# Minibinder design against a Streptomycetaceae ATP-binding protein

The target is an ATP-binding protein from Streptomycetaceae, possibly a single domain of it.

Target sequence: MYAATATAPAAASPAPYATSGIPPAACTGEVACAWSLPHHPESAGTARRIARALLDVWGTDVDTADVVLLVVSELVTNALKHALPPVTLHLEQRTQSGALHIEVDDGGPTPEDRARAAGRDPEEHGRGSGIVALLATAHGERVLPRGAAHWADLPIAV

Starting 63-residue minibinder: MTYEEFSSILKKDFIDMFEFFYDFDIGDDKSRKNYEEDYDEDSSIMDRVIKRYKRELEERKKQ

This is the structural model for those sequences.
Amino acid sequence: MYAATATAPAAASPAPYATSGIPPAACTGEVACAWSLPHHPESAGTARRIARALLDVWGTDVDTADVVLLVVSELVTNALKHALPPVTLHLEQRTQSGALHIEVDDGGPTPEDRARAAGRDPEEHGRGSGIVALLATAHGERVLPRGAAHWADLPIAV
Amino acid sequence: MTYEEFSSILKKDFIDMFEFFYDFDIGDDKSRKNYEEDYDEDSSIMDRVIKRYKRELEERKKQ
């Protein structure tokens, strides 16, 4: 179960940059962080800034960080384009497996997108599969009780 | 995958993402500036990733 909005600095009205600029001191080991994102186009940029701040705390090399930021942008943008709120970004450093996990949870497809998908081959629906498929070690989605999660794993340079 | 195929896929996805942002009516100067900075940042990141992939392909050919 993902209750990310209850643990993220959501709705408390601090600017997302302010919360992303003060990462938890508990960002050691397999730390997982979650952030609630407004459902509007600027949230892709906000998500990148959150991710960049956390990657800096984790000491992620620049080349890996660039790939993470593109994947974050793609996953968040796809949620904004095709899915209902709430939109939640999860970042988890899984040092034991050597992976950085990026996940965006959403409220499921919009009625407009469901109607479009019903009239098309389901396999033609390209929710960021191009960039994510090219850059991620693994990626996929999960059905949630009230939405979906779309995720990607990237290798960590330690 | 060739450099041209890799570059084409990334650029296509970037254009699709940009069209989403462009379709919003950005009515105030602060929001417009934020949008333009986000576009420039994403484009710069994409360019670096594409250039790195090209270098990786060149190194593989030398082996």

The target's site is almost entirely helical. It includes a hydrophobic patch (I131, L134, L135), a basic cluster (R48, R49, R52) and an acidic edge (D63, D66). Further surface comes from the helix carrying L69, L70, S73, E74 and T77, and from the region around P41.

All structures are computed, and effects on binding are judged from a model of the interface rather than measured. Each variant is compared with the parent sequence, meaning the best design up to that point. Changes always refer to binder residues.

## D38E

Binder D38, in helix 2, forms salt bridges with target R48 and R49. Relative to the parent sequence, D38E is predicted to give an equivalent binder. Glutamate makes the same bridges, which suggests that the flexible arginines accommodate either length of acid. The change is not kept.

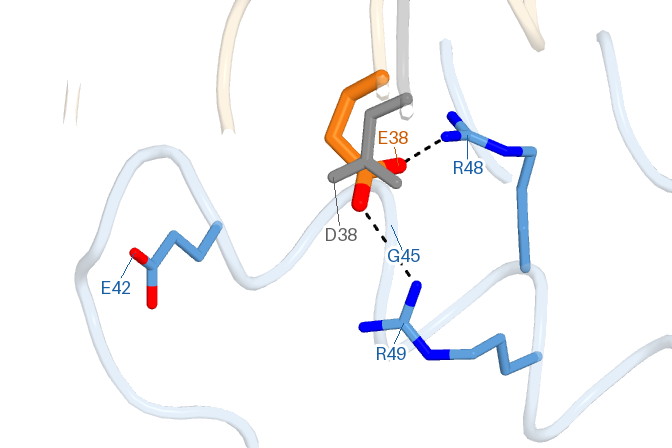
D38E beside target E42, G45, R48 and R49, with the old side chain in gray, the new one in orange and target residues in blue. Dashes in these pictures mark polar contacts in a single prediction; the discussion ignores those that don't recur across predictions.

## M1R

Binder M1, in the N-terminal loop, rests against target L134. The M1R variant's predicted engagement with the target remains steady. Arginine still touches L134, probably through its aliphatic stem, and binder E41 gains packing against target R48. M1 stays.

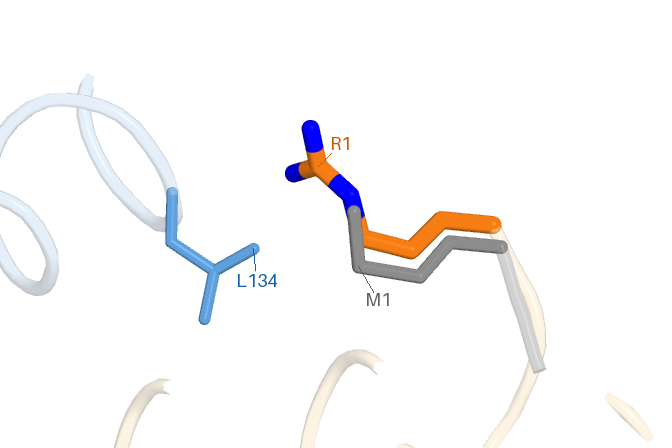
M1R next to target L134.

## I45M

In helix 2, binder I45 lies against target D66, L69 and L70. Following I45M, the target is expected to be bound about as well as by the parent sequence. Methionine covers the same residues, apparently an even trade of hydrophobic side chains, and is not adopted.

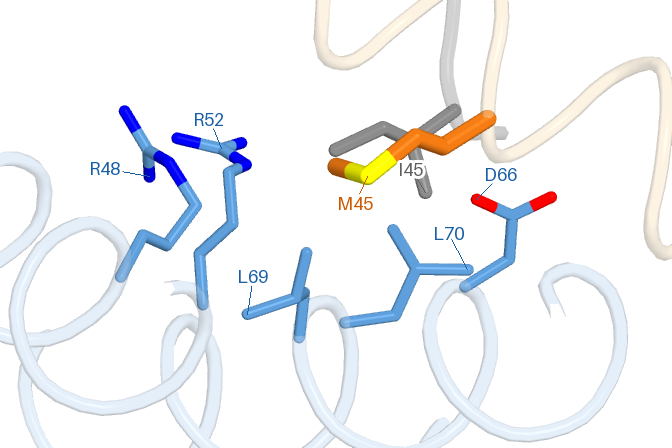
I45M with target R48, R52, D66, L69 and L70.

## I45K

I45K puts a positive charge where the same isoleucine meets target D66, L69 and L70. Once it is introduced, the modelled binding is neither tighter nor weaker. Lysine keeps those contacts but sits near the like charge of target R52. Binder E41 loses its bridge to target R48, against which binder D38 now packs, and binder V49 leaves target D66. The lysine's carbon chain may be an adequate substitute, but I45 is retained.

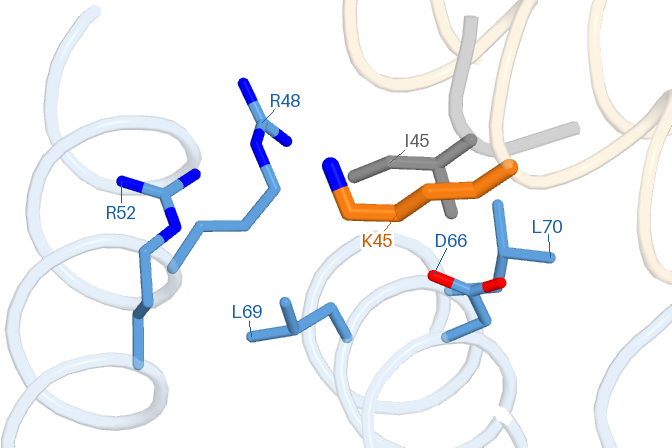
I45K among target R48, R52, D66, L69 and L70.

## L10I and D13S

Binder L10 and D13, in helix 1, both touch target I131. D13 also hydrogen-bonds to that residue's backbone and lies close to another acid, target E74. With L10I and D13S, predicted binding improves on the parent sequence.

I10 now meets target L134 and L135, while S13 hydrogen-bonds to E74 and stays against I131. Replacing charge repulsion with a hydrogen bond from a small side chain is a plausible reason, as is the new hydrophobic fit, but their contributions cannot be separated. Both changes are carried forward.

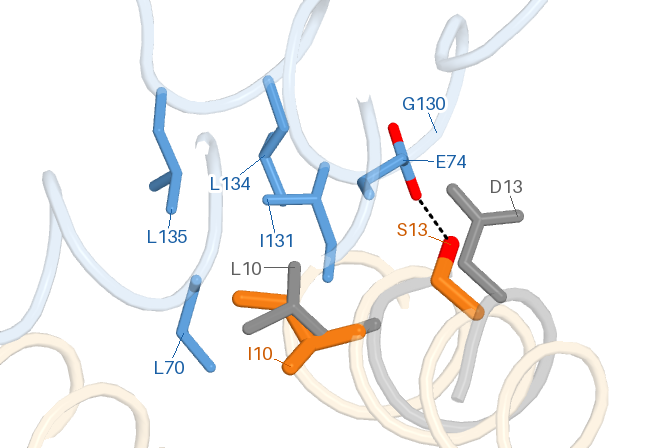
L10I and D13S with target L70, E74, G130, I131, L134 and L135.

## F20M and E41A

Binder F20, in helix 1, contacts target L80 and K81, while E41, in helix 2, only grazes target R48 and R52 in this parent sequence. Together, F20M and E41A make a binder predicted to be equivalent. M20 keeps the old contacts and adds target P41 and T77, A41 has no stable partner, and binder F21 loses target A44. Gains and losses may cancel, or all may be minor. Neither change is kept.

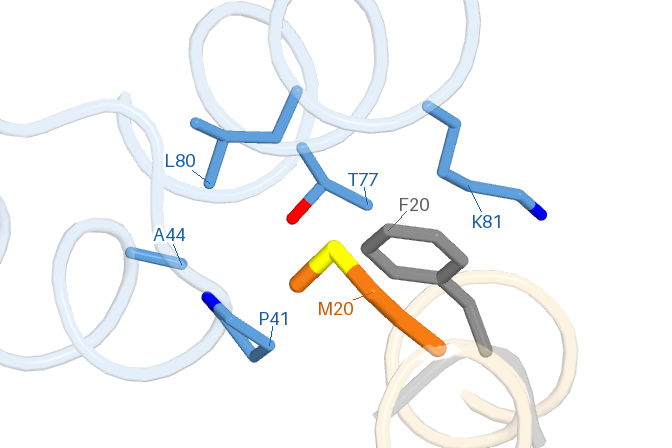
F20M near target P41, A44, T77, L80 and K81.

## F21V

The ring of binder F21, in helix 1, touches target P41, A44 and T77. The F21V variant's engagement is predicted to hold steady. Valine reaches only P41, so the ring's other contacts seem to contribute little. F21 remains.

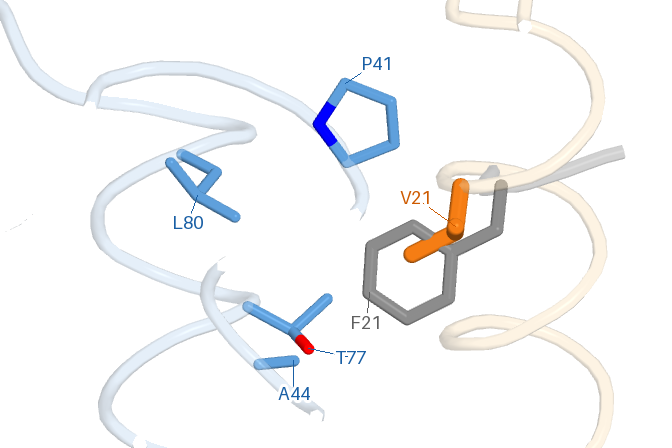
F21V with target P41, A44, T77 and L80.

## R48G

The binder's own R48, in helix 2, forms a salt bridge with target D66. Following R48G, the target is expected to be bound less well than by the parent sequence. Glycine hardly reaches D66, and binder F21 loses target A44. The missing bridge is a likely cause, and glycine may also destabilize the helix. The change is discarded.

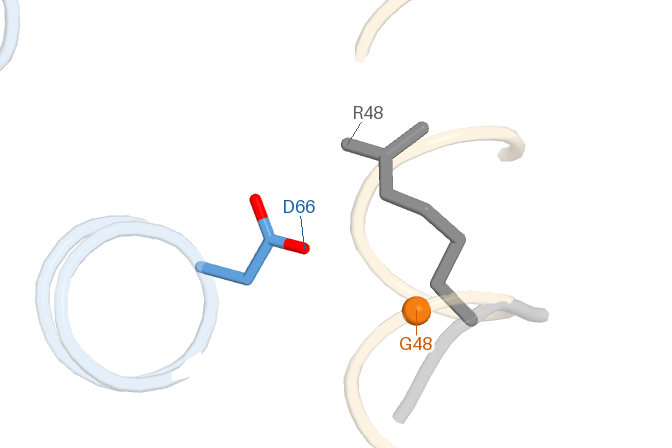
Binder R48G opposite target D66.

## M1F and R48K

This variant changes binder M1, which touches target L134, and binder R48, which pairs with target D66. Once M1F and R48K are introduced, the design becomes a weaker binder in the prediction. F1 still touches L134, K48 still bridges to D66, and binder N34 gains a hydrogen bond to target E42. The contacts therefore do not explain the loss, and either change could be responsible. Both are dropped.

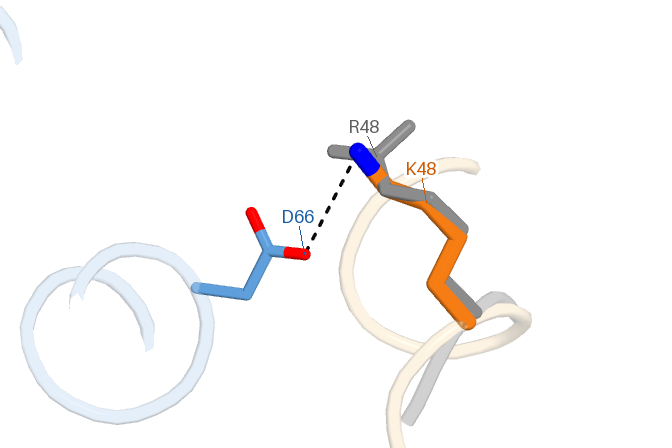
Binder R48K opposite target D66.

## D42L

Binder D42, in helix 2, lies against target R48 and forms a salt bridge with it. For D42L, computed binding improves relative to the parent sequence. Leucine gives up the bridge but stays against the arginine and reaches target L70 and S73. A likely reading is that this spot suits a hydrophobic side chain, since an aspartate must shed water to enter the interface and a salt bridge may not repay that cost. D42L is carried forward.

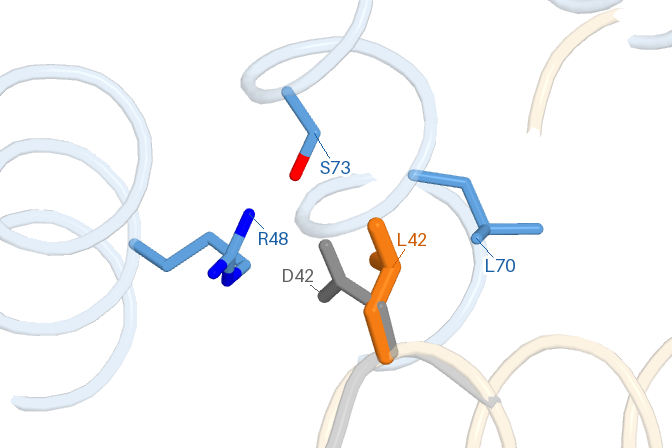
D42L with target R48, L70 and S73.

## D38E alongside L42

With L42 in place, binder D38 still bridges to target R48 and R49. Relative to this parent sequence, D38E gives a binder of equivalent predicted strength. The bridges persist, so the acid's length again appears unimportant. D38 stays.

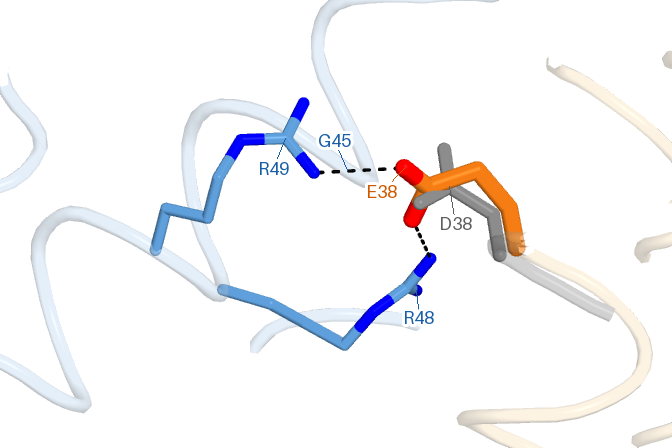
D38E facing target G45, R48 and R49.

## R55K

Binder R55, in helix 2, has no lasting contact with the target. The R55K variant's modelled engagement stays level. Lysine finds no partner either, as might be expected of a conservative swap outside the interface, and it is not kept.

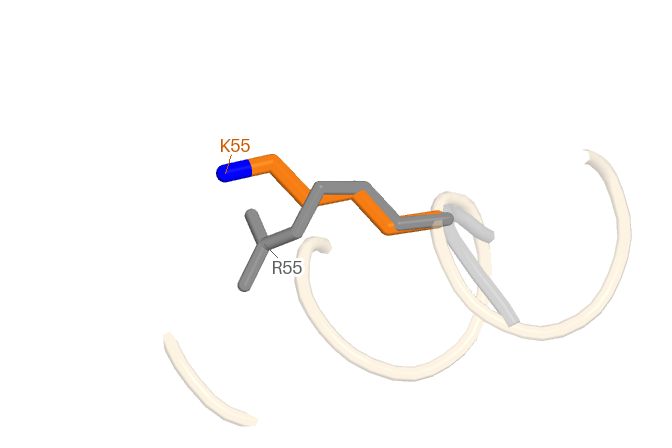
R55K, with no target residue close enough to be drawn.

## N34I

Binder N34, also in helix 2, lacks a stable target contact in the parent sequence. Following N34I, the target is predicted to be bound about as well as before. Isoleucine touches target E42, and binder S13 gains a hydrogen bond to the backbone of target I131. A hydrophobic group beside a charged residue may offer little. N34 is retained.

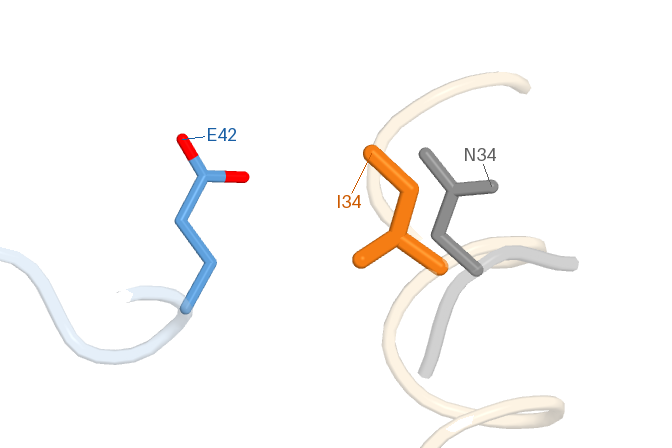
N34I beside target E42.

## D38W

D38W places a large aromatic group where binder D38 pairs with target R48 and R49. Once it is introduced, computed binding is neither tighter nor weaker. The salt bridges disappear and tryptophan lies against target R48. Either this packing compensates or the bridges are worth little. The change is not adopted.

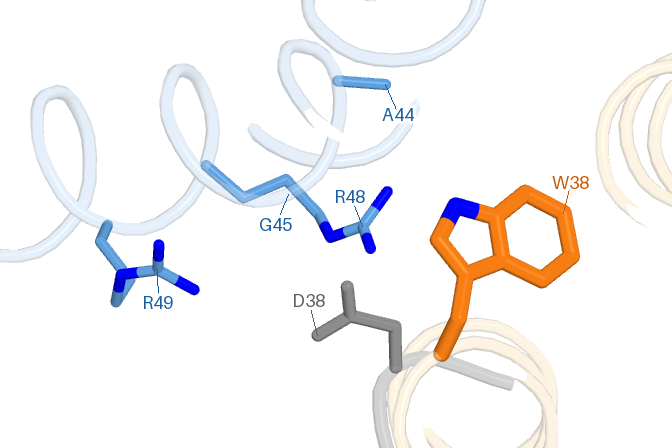
D38W with target A44, G45, R48 and R49.

## F18M

Binder F18, in helix 1, makes no sustained contact with the target. With F18M, predicted binding improves over the parent sequence. M18 has no steady partner either. Elsewhere, binder N34 gains a hydrogen bond to target E42, while binder L42 loses target L70 and S73. These shifts do not clearly explain the gain, which may come indirectly from how the binder's helices sit together. F18M is carried forward.

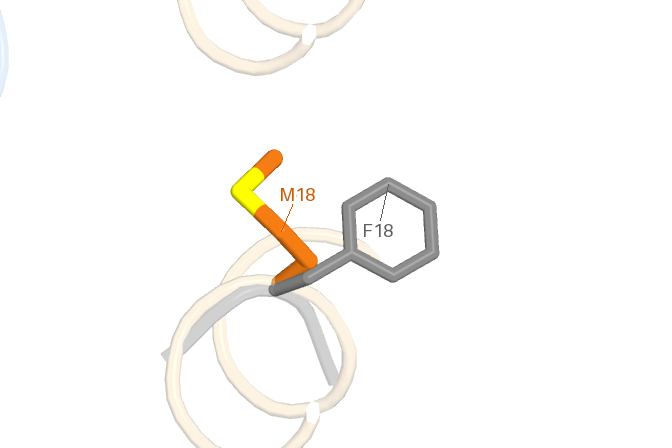
F18M, with no target residue near enough to be drawn.

## M46L

In helix 2, binder M46 only brushes target L70. Relative to the parent sequence, M46L is predicted to make a poorer binder. Leucine's contact with L70 is just as marginal, and binder I10 gains target L135, so the contacts leave the loss unexplained. The branched side chain may fit less well within the binder. M46 stays.

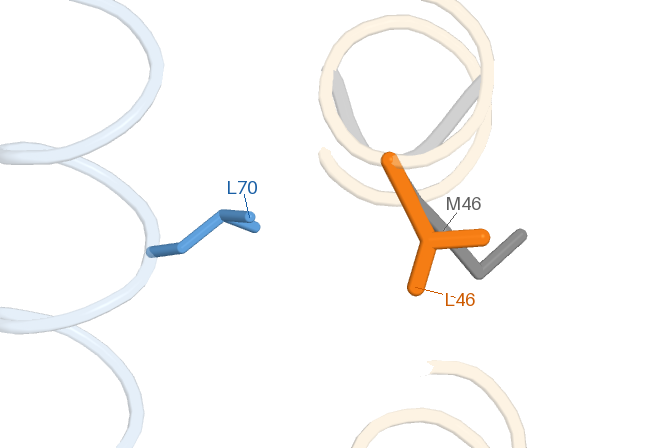
M46L near target L70.

## M1Y and S13K

Binder M1 touches target L134, while binder S13 hydrogen-bonds to target E74 and sits against I131. In the variant with M1Y and S13K, predicted engagement fades sharply. Y1 keeps the L134 contact. K13 lies against E74 and I131, but loses the hydrogen bond and forms no salt bridge despite its complementary charge. Lysine may be too long for this spot, although the tyrosine could also contribute. Both changes are discarded.

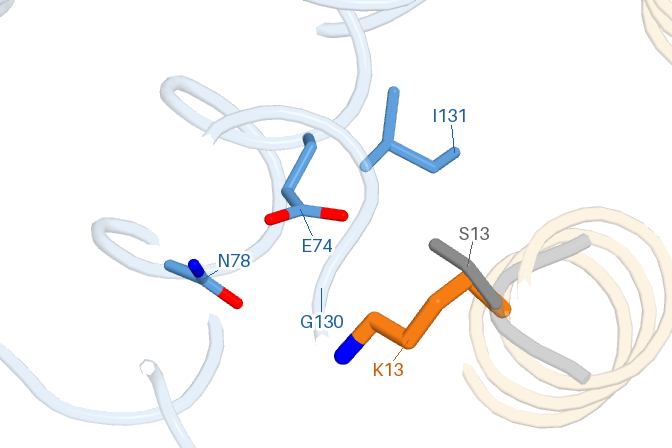
S13K among target E74, N78, G130 and I131.

## F24V

Binder F24, in a loop, covers target H40 and P41. Following F24V, the target is expected to be bound about as well as by the parent sequence. Valine retains only P41, suggesting that the H40 contact is dispensable. The change is not kept.

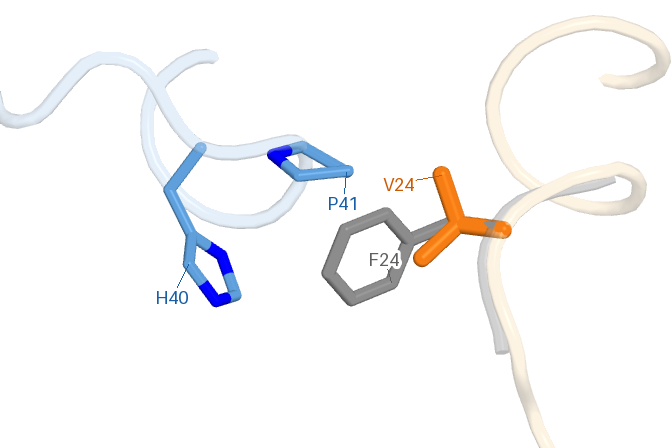
F24V beside target H40 and P41.

## E41D

In this parent sequence, binder E41 forms salt bridges from helix 2 to target R48 and R52. Once E41D is introduced, the design is predicted to bind neither more tightly nor more weakly. The shorter acid makes the same bridges, probably because the arginines can adjust. E41 remains.

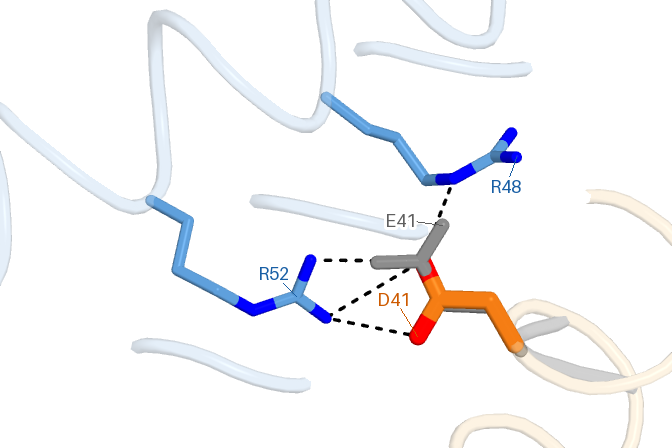
E41D facing target R48 and R52.

## The design with L10I, D13S, F18M and D42L

The best design overall carries these four changes. It is predicted to bind far better than the starting design, and its interface is modelled with confidence.

Final sequence: MTYEEFSSIIKKSFIDMMEFFYDFDIGDDKSRKNYEEDYDELSSIMDRVIKRYKRELEERKKQ

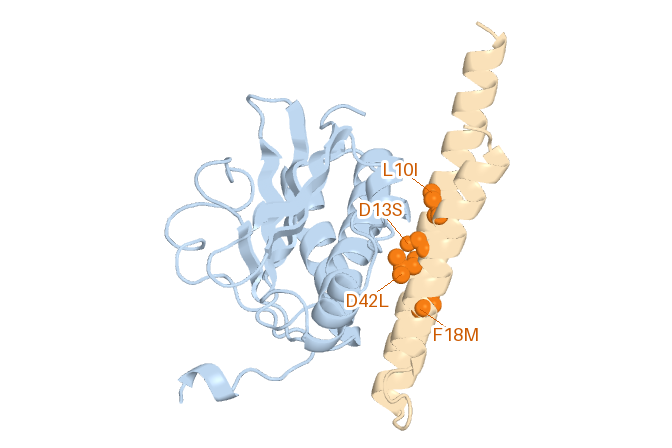
The final complex, with the target in pale blue, the binder in pale orange and side chains that differ from the start as orange spheres.

## What this target wants from a binder

Along binder helix 1, the predictions favor a hydrophobic face with a small polar residue set into it. Binder F6, I9 and I10 gather around target L134, M17 lies on target S73 and T77, and F20 spans target P41, T77, L80 and K81. Binder S13, favored together with I10, hydrogen-bonds to target E74. Aspartate and lysine at position 13 both belong to designs with poorer predictions, though neither is tested in isolation.

Along helix 2, the predictions favor leucine over aspartate at binder position 42, even beside target R48. Binder I45 and V49 cover target D66 and L70, while binder R48 and R52 supply positive charge to the target's acidic edge. Methionine is preferred over phenylalanine at position 18 and over leucine at 46, despite little or no direct contact.

Binder positions 21, 24, 34, 38, 41, 45 and 55 tolerate the replacements tried, and an added contact alone is no guarantee of better predicted binding. The predictions argue against glycine at 48, leucine at 46, the pairing of M1F with R48K and, most strongly, the pairing of M1Y with S13K.